The site on this cyanobacterial DUF6888 domain-containing protein posed a problem of mixed chemistry. A cluster of glutamates lay beside aromatic and aliphatic side chains, so a binder had to cover nonpolar surface while leaving nearby charges either solvated or paired. All structures and binding outcomes described here were computed, and none was tested by experiment.

Target sequence: MRIANCELRIVLTREATEAQLKSLYRVGYQLTYTMLQPIHLICLDNRTLNIYILAGHNEELEFQILPNGEVF

Starting antibody Fv: VH: EVQLVESGGGLVQPGGSLRLSCAASGFSLFLQRMNWVRQAPGKGLEWVGEIRSTTKSTTTHYAESVKGRFTISRDDSKNSLYLQMNSLKTEDTAVYYCARLGYLLSGLPLGGSLKGPWGQGTTVTVSS VL: DIVMTQTPLSLSVTPGQPASISCKSSQSLVDSEGYIRLNWVLQKPGQSPQRLIYEASNRLSGVPDRFSGSGSGTDFTLKISRVEAEDVGVYYCMQSLSPPTFGQGTKLEIK

Here is the predicted structure of the unmutated complex.
Amino acid sequence: MRIANCELRIVLTREATEAQLKSLYRVGYQLTYTMLQPIHLICLDNRTLNIYILAGHNEELEFQILPNGEVF
Amino acid sequence: EVQLVESGGGLVQPGGSLRLSCAASGFSLFLQRMNWVRQAPGKGLEWVGEIRSTTKSTTTHYAESVKGRFTISRDDSKNSLYLQMNSLKTEDTAVYYCARLGYLLSGLPLGGSLKGPWGQGTTVTVSS
Amino acid sequence: DIVMTQTPLSLSVTPGQPASISCKSSQSLVDSEGYIRLNWVLQKPGQSPQRLIYEASNRLSGVPDRFSGSGSGTDFTLKISRVEAEDVGVYYCMQSLSPPTFGQGTKLEIK
């Protein structure tokens, strides 16, 4: 249902916490530089402040970054 | 703090229906691959099915033993996963778990963050 | 479906002694990116399953280092260097290359 809206939203810096931004860099670096995996989506949910990441050649890599920076 | 809690199990006659729920807390089910796994009394673990969402679609997959009878769905607004079970057979008697069995990769800050939680299970008994 | 075969199905071990569990898959569990999609799951008596090992050899947080996993392709091993009473339960290998499938389980008991 909300997939189309999410694929166009890359809003990272305005409301993300410092801990989330550090984790986003670490996850992004690992995915793109080390693992050579494409990132399809980075999306901030303004309601929860979770950052969602969808990556991998078959979109098989799903991550979320909590407001405290914890990667889940 | 990460939890999955299953509910809705009970006693039902063969041919009946039952709907199981799985409530997630401490993380979001949004875009997550989620699974149902069952365990018959005194038996091992058996995968039942999965629900997977991507930027393009939401898809479900089922074990052959339940295909056509079971339907997995979820409600992101309630952060909950569901298993609709129809045409139940005695062979479906089991403890049912919801679980995050997703992809884990070494080298990310995944230590305590991605434990791959399982719920406590809910018991379904299909008996005359 | 990828078939997972465990041996032995039951182990009885004196505390402090090693234990070894074998798992064989019907096809390679190495994915197209080179990652090994083999996991080990423990179900302690009366408890829900919990994942111990991912990518054949990587321990999740909180798993003691006496647990070690190894293997690639189709042959995998879980070893416990010194079995303790808390290690009792049923150990399953689980593949995550395709829709997950589990081995039959290996019940570990203390002698």

Heavy- and light-chain residues carry the prefixes H: and L:, and target residues carry none. Numbering is sequential along each chain and follows no antibody scheme.

In the starting model, CDR-H1 rested against Y52, CDR-H2 hydrogen-bonded to N58 and E59, and CDR-H3 covered M35, L61, F63, V71 and F72. L:E33 reached Q37 and H57. Each trial was made from, and compared with, the best design so far, termed the working design.

## Trial 1

H:G107→D, in CDR-H3, was predicted to be strongly unfavorable for binding. The glycine had only grazed Q30, and the variant could not be placed confidently on the target. The loop may have needed glycine's small size or backbone freedom.

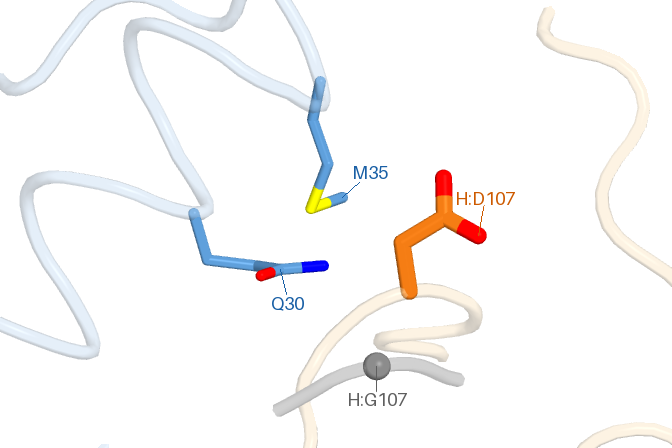
H:G107→D near Q30 and M35, with the old residue in gray, the new side chain in orange and target residues in blue. In every panel, a dashed line is a polar contact in that particular model; the discussion ignores those that don't recur across predictions.

## Trial 2

The CDR-H2 replacements H:S53→E/H:T55→V compromised predicted affinity. H:S53 had made no stable contact, whereas H:T55 had hydrogen-bonded to E59 through both backbone and side chain. No reliable pose emerged. Losing the hydroxyl and adding an acid near E59 were both plausible causes.

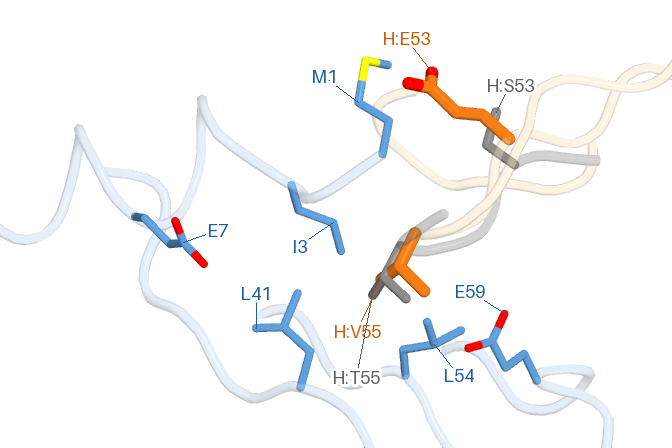
H:S53→E/H:T55→V with target M1, I3, E7, L41, L54 and E59.

## Trial 3

With H:Q32→N in CDR-H1, the modelled grip on the target was looser than before. The glutamine had only brushed E62 and Q64, and the variant had no well-defined binding mode, so the contacts left the decline unexplained.

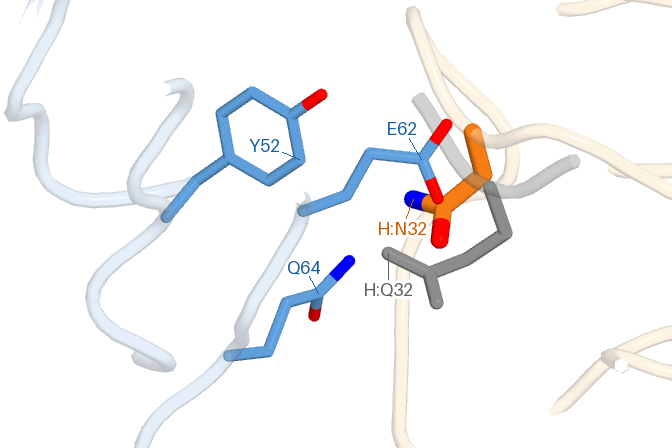
H:Q32→N with target Y52, E62 and Q64.

## Trial 4

H:S113→N, in CDR-H3, was predicted to be neutral for binding. Serine had skimmed E70, V71 and F72, and asparagine skimmed only F72. Exchanging small polar residues at so marginal a contact apparently mattered little, and the starting sequence remained the working design.

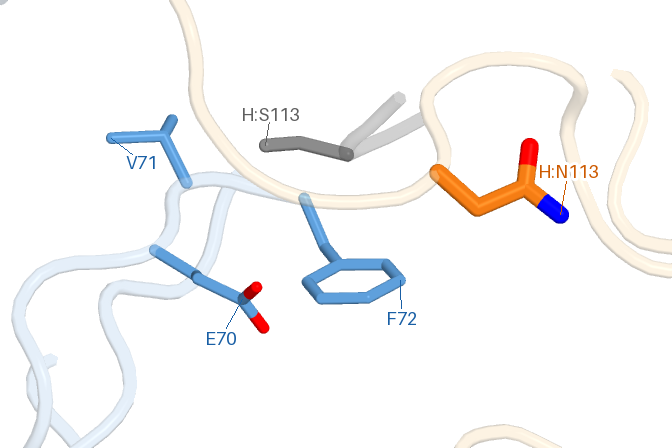
H:S113→N beside target E70, V71 and F72.

## Trial 5

The H:G102→Q replacement in CDR-H3 greatly boosted predicted affinity and was carried forward. Glycine had made no lasting contact, whereas the glutamine side chain hydrogen-bonded to the backbone of E62. An amide can satisfy a main-chain polar group without burying a charge, which probably helped anchor the loop to this strand.

Elsewhere, H:T55 met H40, H:L110 met F63, and the H:G107 backbone bonded to Q30. These gains appeared to outweigh the loss of packing between H:L108 and Q30, and of the salt bridge and packing between H:R33 and E62.

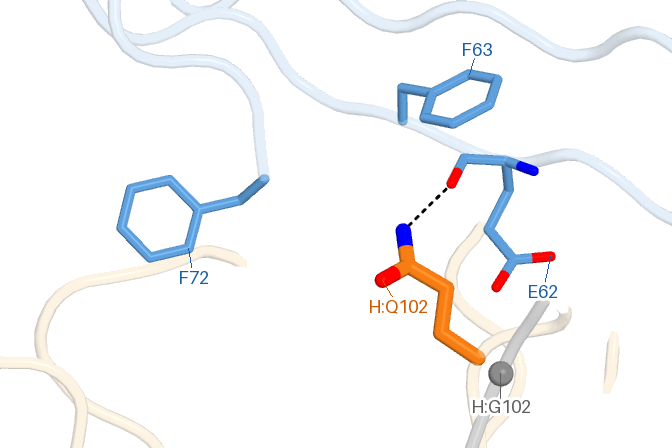
H:G102→Q with target E62, F63 and F72.

## Trial 6

The H:Q32→A/H:L105→K variant's predicted grip was tighter than before, and both replacements joined the working design. In CDR-H3, leucine had lain against M35 and L61. Lysine kept the L61 contact while hydrogen-bonding to Q37 and forming a salt bridge with E60, which lost its pairing with L:R37. A hydrocarbon stem with a charged tip seemed well suited to this boundary between nonpolar and acidic surface.

Alanine retained only a faint contact with E62, one of several residues that H:Q32 had grazed. E62 also gained a salt bridge with H:R100, along with packing and a backbone hydrogen bond from H:R33. The contributions of the two replacements could not be separated.

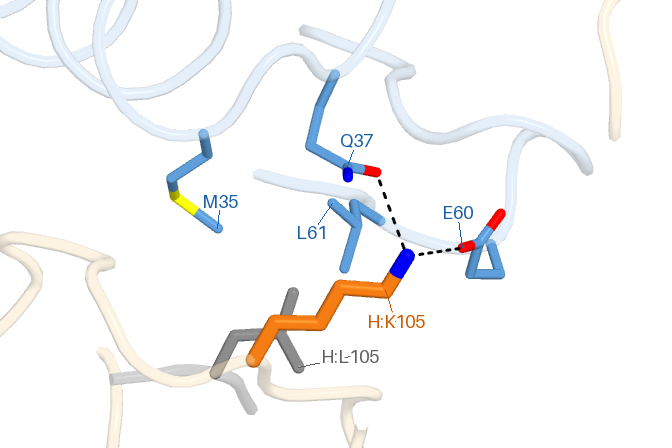
H:L105→K among target M35, Q37, E60 and L61.

## Trial 7

H:L31→H, in CDR-H1, was computed to be unfavorable for binding. Leucine had rested on Y52 and L54. Histidine touched I3 and Y52 and bonded to Y52 through its backbone, but left L54, while H:S28 and H:F30 both released Y52. Despite new contacts, including one between H:S28 and D45, the polar ring seemed a poorer match for this hydrophobic patch.

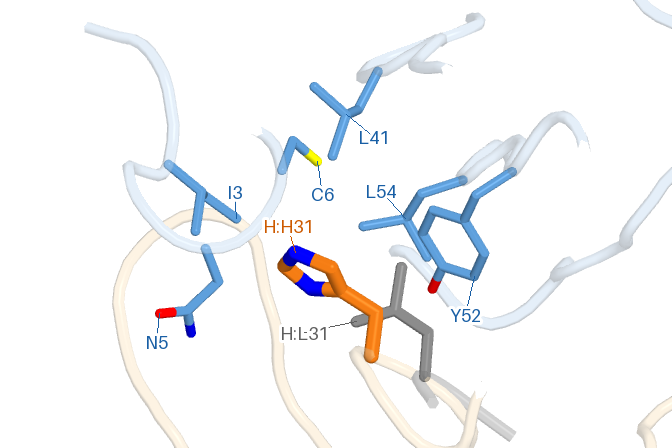
H:L31→H with target I3, N5, C6, L41, Y52 and L54.

## Trial 8

The H:T54→E/H:R100→K replacements severely compromised predicted affinity. In CDR-H2, threonine had packed against E59, and glutamate brought a like charge close to it, although its backbone bonded to N5. In CDR-H3, lysine preserved the E62 salt bridge and touched F72, but lacked arginine's hydrogen bonds to the backbones of both. The binder shifted on the target. Charge repulsion, loss of the branched guanidinium donor, or both may have been responsible.

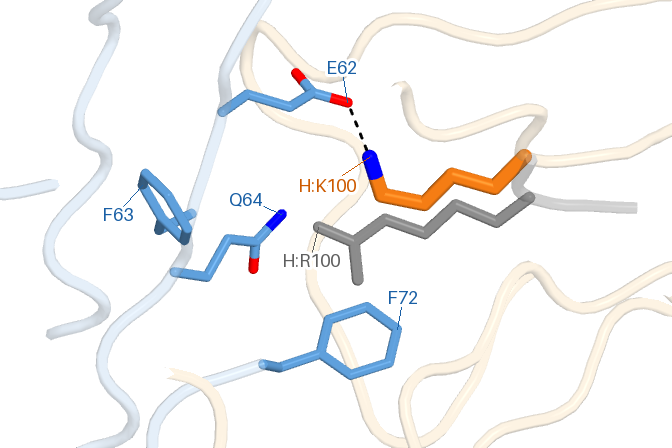
H:R100→K with target E62, F63, Q64 and F72.

## Trial 9

The modelled grip of the H:T55→H/H:R100→W variant was far looser than before. Histidine still engaged E59 but gave up threonine's packing against M1, I3 and H40. Tryptophan lay against E62, F63 and F72 and hydrogen-bonded to E62, yet could not replace arginine's salt bridge. The pose moved, suggesting that one or both rings were difficult to accommodate.

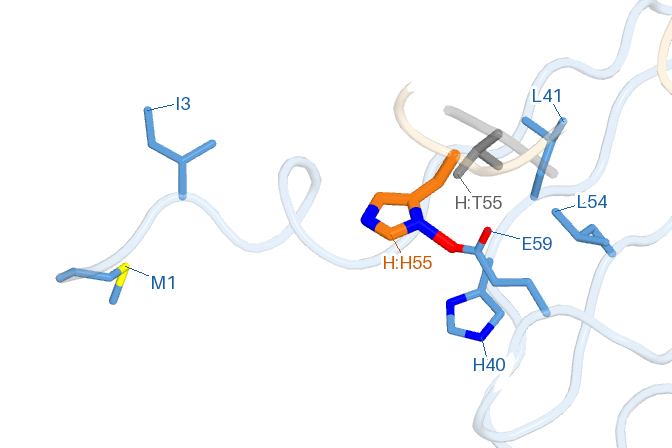
H:T55→H with target M1, I3, H40, L41, L54 and E59.

## Trial 10

H:Y103→R/H:S113→P, both in CDR-H3, was predicted to be highly unfavorable for binding. Tyrosine had covered E60 and L61, and in the working design serine bonded to the V71 backbone and touched F72. The variant yielded no dependable pose. Arginine removed an aromatic face, while proline removed a hydroxyl and constrained the loop, and either could have been disruptive.

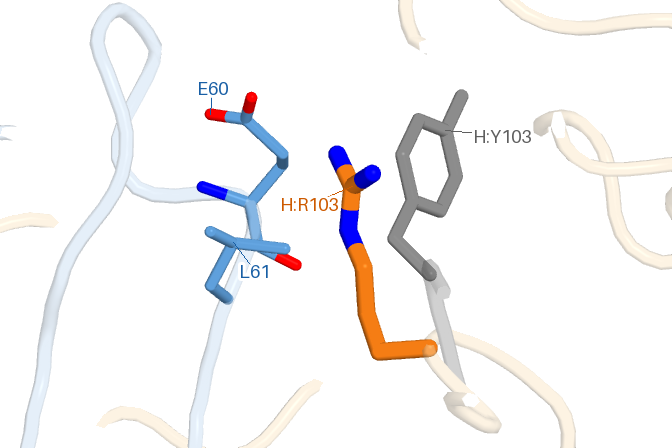
H:Y103→R beside target E60 and L61.

## Trial 11

The L:Y35→W replacement in CDR-L1 sharply reduced expected affinity. Tyrosine had made only glancing contact with M35 and Q37, and the variant could not be positioned with confidence. The larger indole may have crowded the interface, but such sparse contacts did not establish a cause.

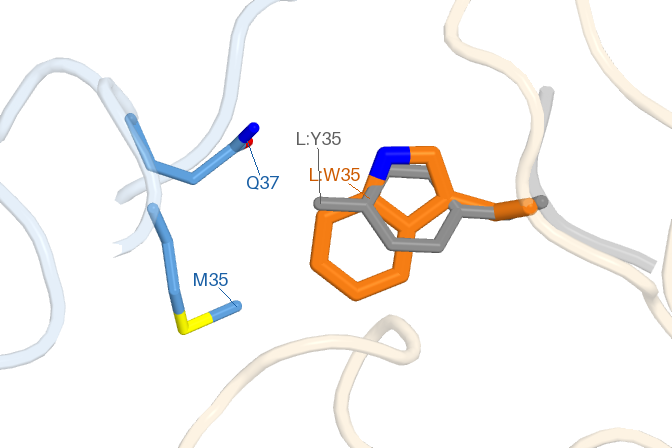
L:Y35→W near target M35 and Q37, with the variant laid onto the earlier design's pose.

## Trial 12

With H:Q102→K/H:K105→N, the computed grip was much looser than before. H:K102 found no stable partner in place of glutamine's bond to the E62 backbone. H:N105 merely brushed F63, abandoning Q37, E60 and L61. Because the net charge of CDR-H3 was unchanged, the result suggested that the placement of its charged and polar groups mattered.

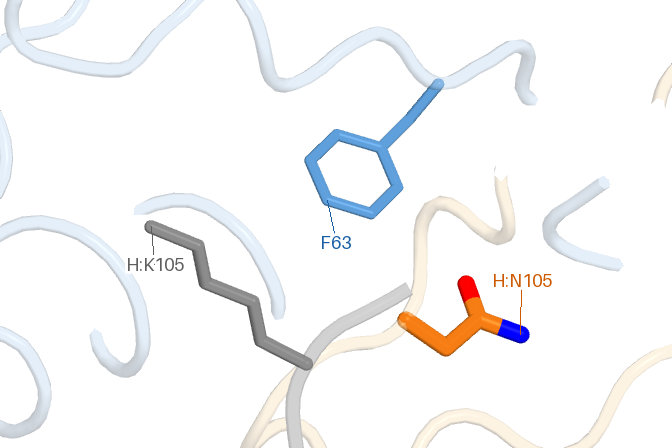
H:K105→N near target F63, with the old binder laid onto the new pose.

## Trial 13

H:R52→L/H:T54→K, in CDR-H2, was predicted to be roughly neutral for binding and was not retained. Arginine had bonded to the backbones of N58 and E59, and threonine had touched E59, but neither new residue held a steady contact. The binder shifted, with H:S28 exchanging Y52 for D45, H:L31 meeting D45 and the H:G26 backbone bonding to N50. These new contacts may have offset the losses.

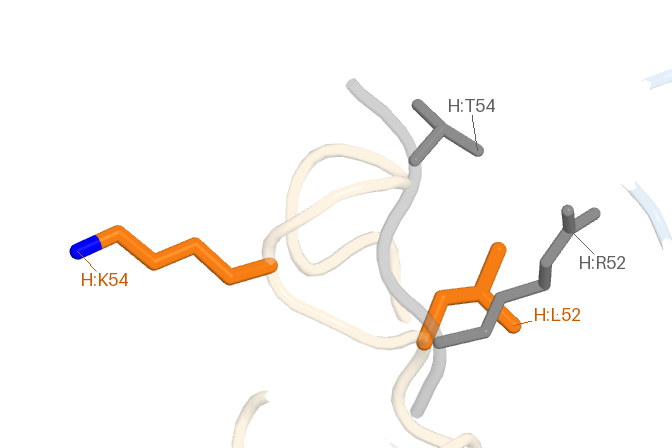
H:R52→L/H:T54→K with the old binder laid onto the new pose and no target residue close enough to draw.

## Trial 14

The H:Y103→K replacement greatly weakened predicted affinity. Lysine scarcely reached E60 and L61, against which the tyrosine had packed, and the CDR-H3 hydrogen bonds from H:G107 to Q30 and from H:S113 to V71 disappeared. Consistent with trial 10, this position appeared to need a broad ring more than a positive charge, despite the nearby glutamate.

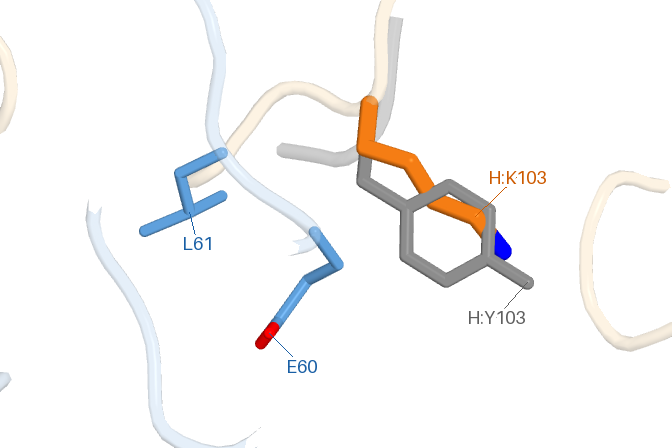
H:Y103→K beside target E60 and L61.

## Trial 15

The H:L31→V/H:Y103→F variant was predicted to grip more loosely than the working design. The shorter valine contacted I3, Y52 and Q64 but no longer L54, and phenylalanine kept E60 but lost L61. H:F30 also left C6, while H:D76 gained a salt bridge with R47. Both conservative replacements thus gave up packing against a target leucine, and either may have caused the decline.

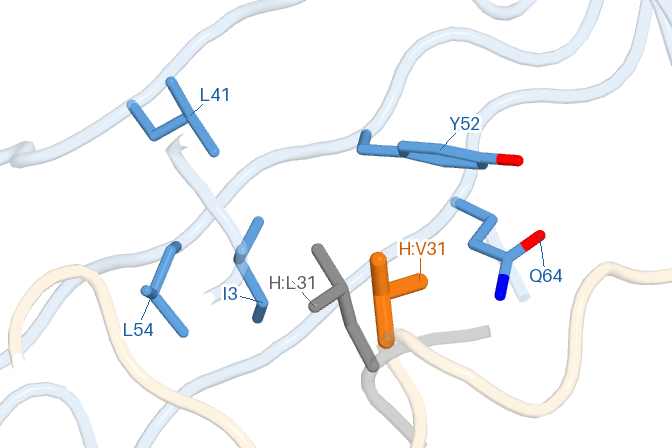
H:L31→V with target I3, L41, Y52, L54 and Q64.

## Trial 16

H:K105→E/H:G107→M was computed to be strongly unfavorable for binding. Glutamate kept none of lysine's contacts, plausibly because E60 repelled it. Methionine packed against M35, but the backbone bond that glycine had made to Q30 was lost, and the binder moved. Charge reversal and added bulk in CDR-H3 could each have contributed.

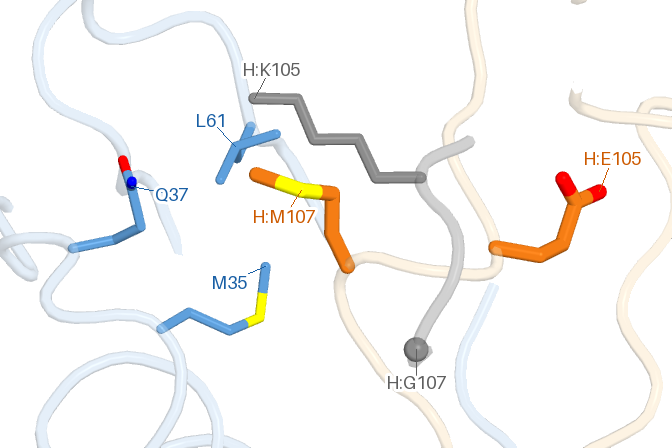
H:K105→E/H:G107→M near target M35, Q37 and L61, with the old binder laid onto the new pose.

## Trial 17

The H:Q102→G/H:K105→L replacements, which restored two starting residues, severely compromised predicted affinity. Glycine lost the bond to the E62 backbone, and leucine returned to M35 and L61 without lysine's links to Q37 and E60. Only H:Q32→A still distinguished this variant from the start, so that replacement alone did not appear able to sustain the earlier gains.

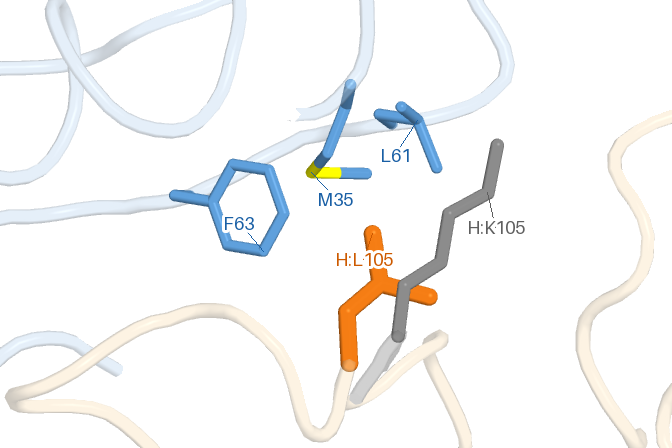
H:K105→L near target M35, L61 and F63, with the old binder laid onto the new pose.

## Final design and target preferences

The best design was that of trial 6, carrying H:Q32→A/H:G102→Q/H:L105→K. It was predicted to bind far better than the starting Fv, although its interface was modelled with only moderate confidence.

Final sequence: VH: EVQLVESGGGLVQPGGSLRLSCAASGFSLFLARMNWVRQAPGKGLEWVGEIRSTTKSTTTHYAESVKGRFTISRDDSKNSLYLQMNSLKTEDTAVYYCARLQYLKSGLPLGGSLKGPWGQGTTVTVSS VL: DIVMTQTPLSLSVTPGQPASISCKSSQSLVDSEGYIRLNWVLQKPGQSPQRLIYEASNRLSGVPDRFSGSGSGTDFTLKISRVEAEDVGVYYCMQSLSPPTFGQGTKLEIK

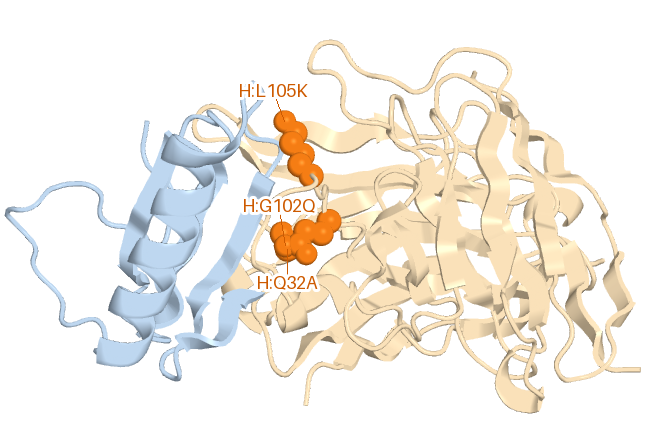
The final complex, with the target in pale blue, the binder in pale orange and side chains differing from the start as orange spheres.

The predictions favored a CDR-H3 closely matched to the target's E60–F63 segment. The clearest evidence, from single replacements, supported a glutamine amide at H:102 to bond with the E62 backbone, tyrosine at H:103 to cover E60 and L61, and glycine at H:107 beside Q30. Paired replacements suggested lysine at H:105, accompanied by alanine at H:32, to span Q37, E60 and L61, and arginine at H:100 to engage both the charge and the backbone of E62. H:L108 and H:L110 covered the nonpolar surface around F63 but were never varied.

Around this core, the models favored leucine at H:31 against Y52 and L54 and, less certainly, a small hydroxyl-bearing residue at H:55 beside E59. The contacts of H:R52 and H:T54 appeared replaceable. The predictions disfavored variants that added acids to CDR-H2 or CDR-H3, placed larger rings at H:55, H:100 or L:35, or put proline at H:113. Variants with basic residues at H:102 or H:103 also fared poorly, so even on this acidic site, positive charge seemed useful only where the side chain could reach a specific partner.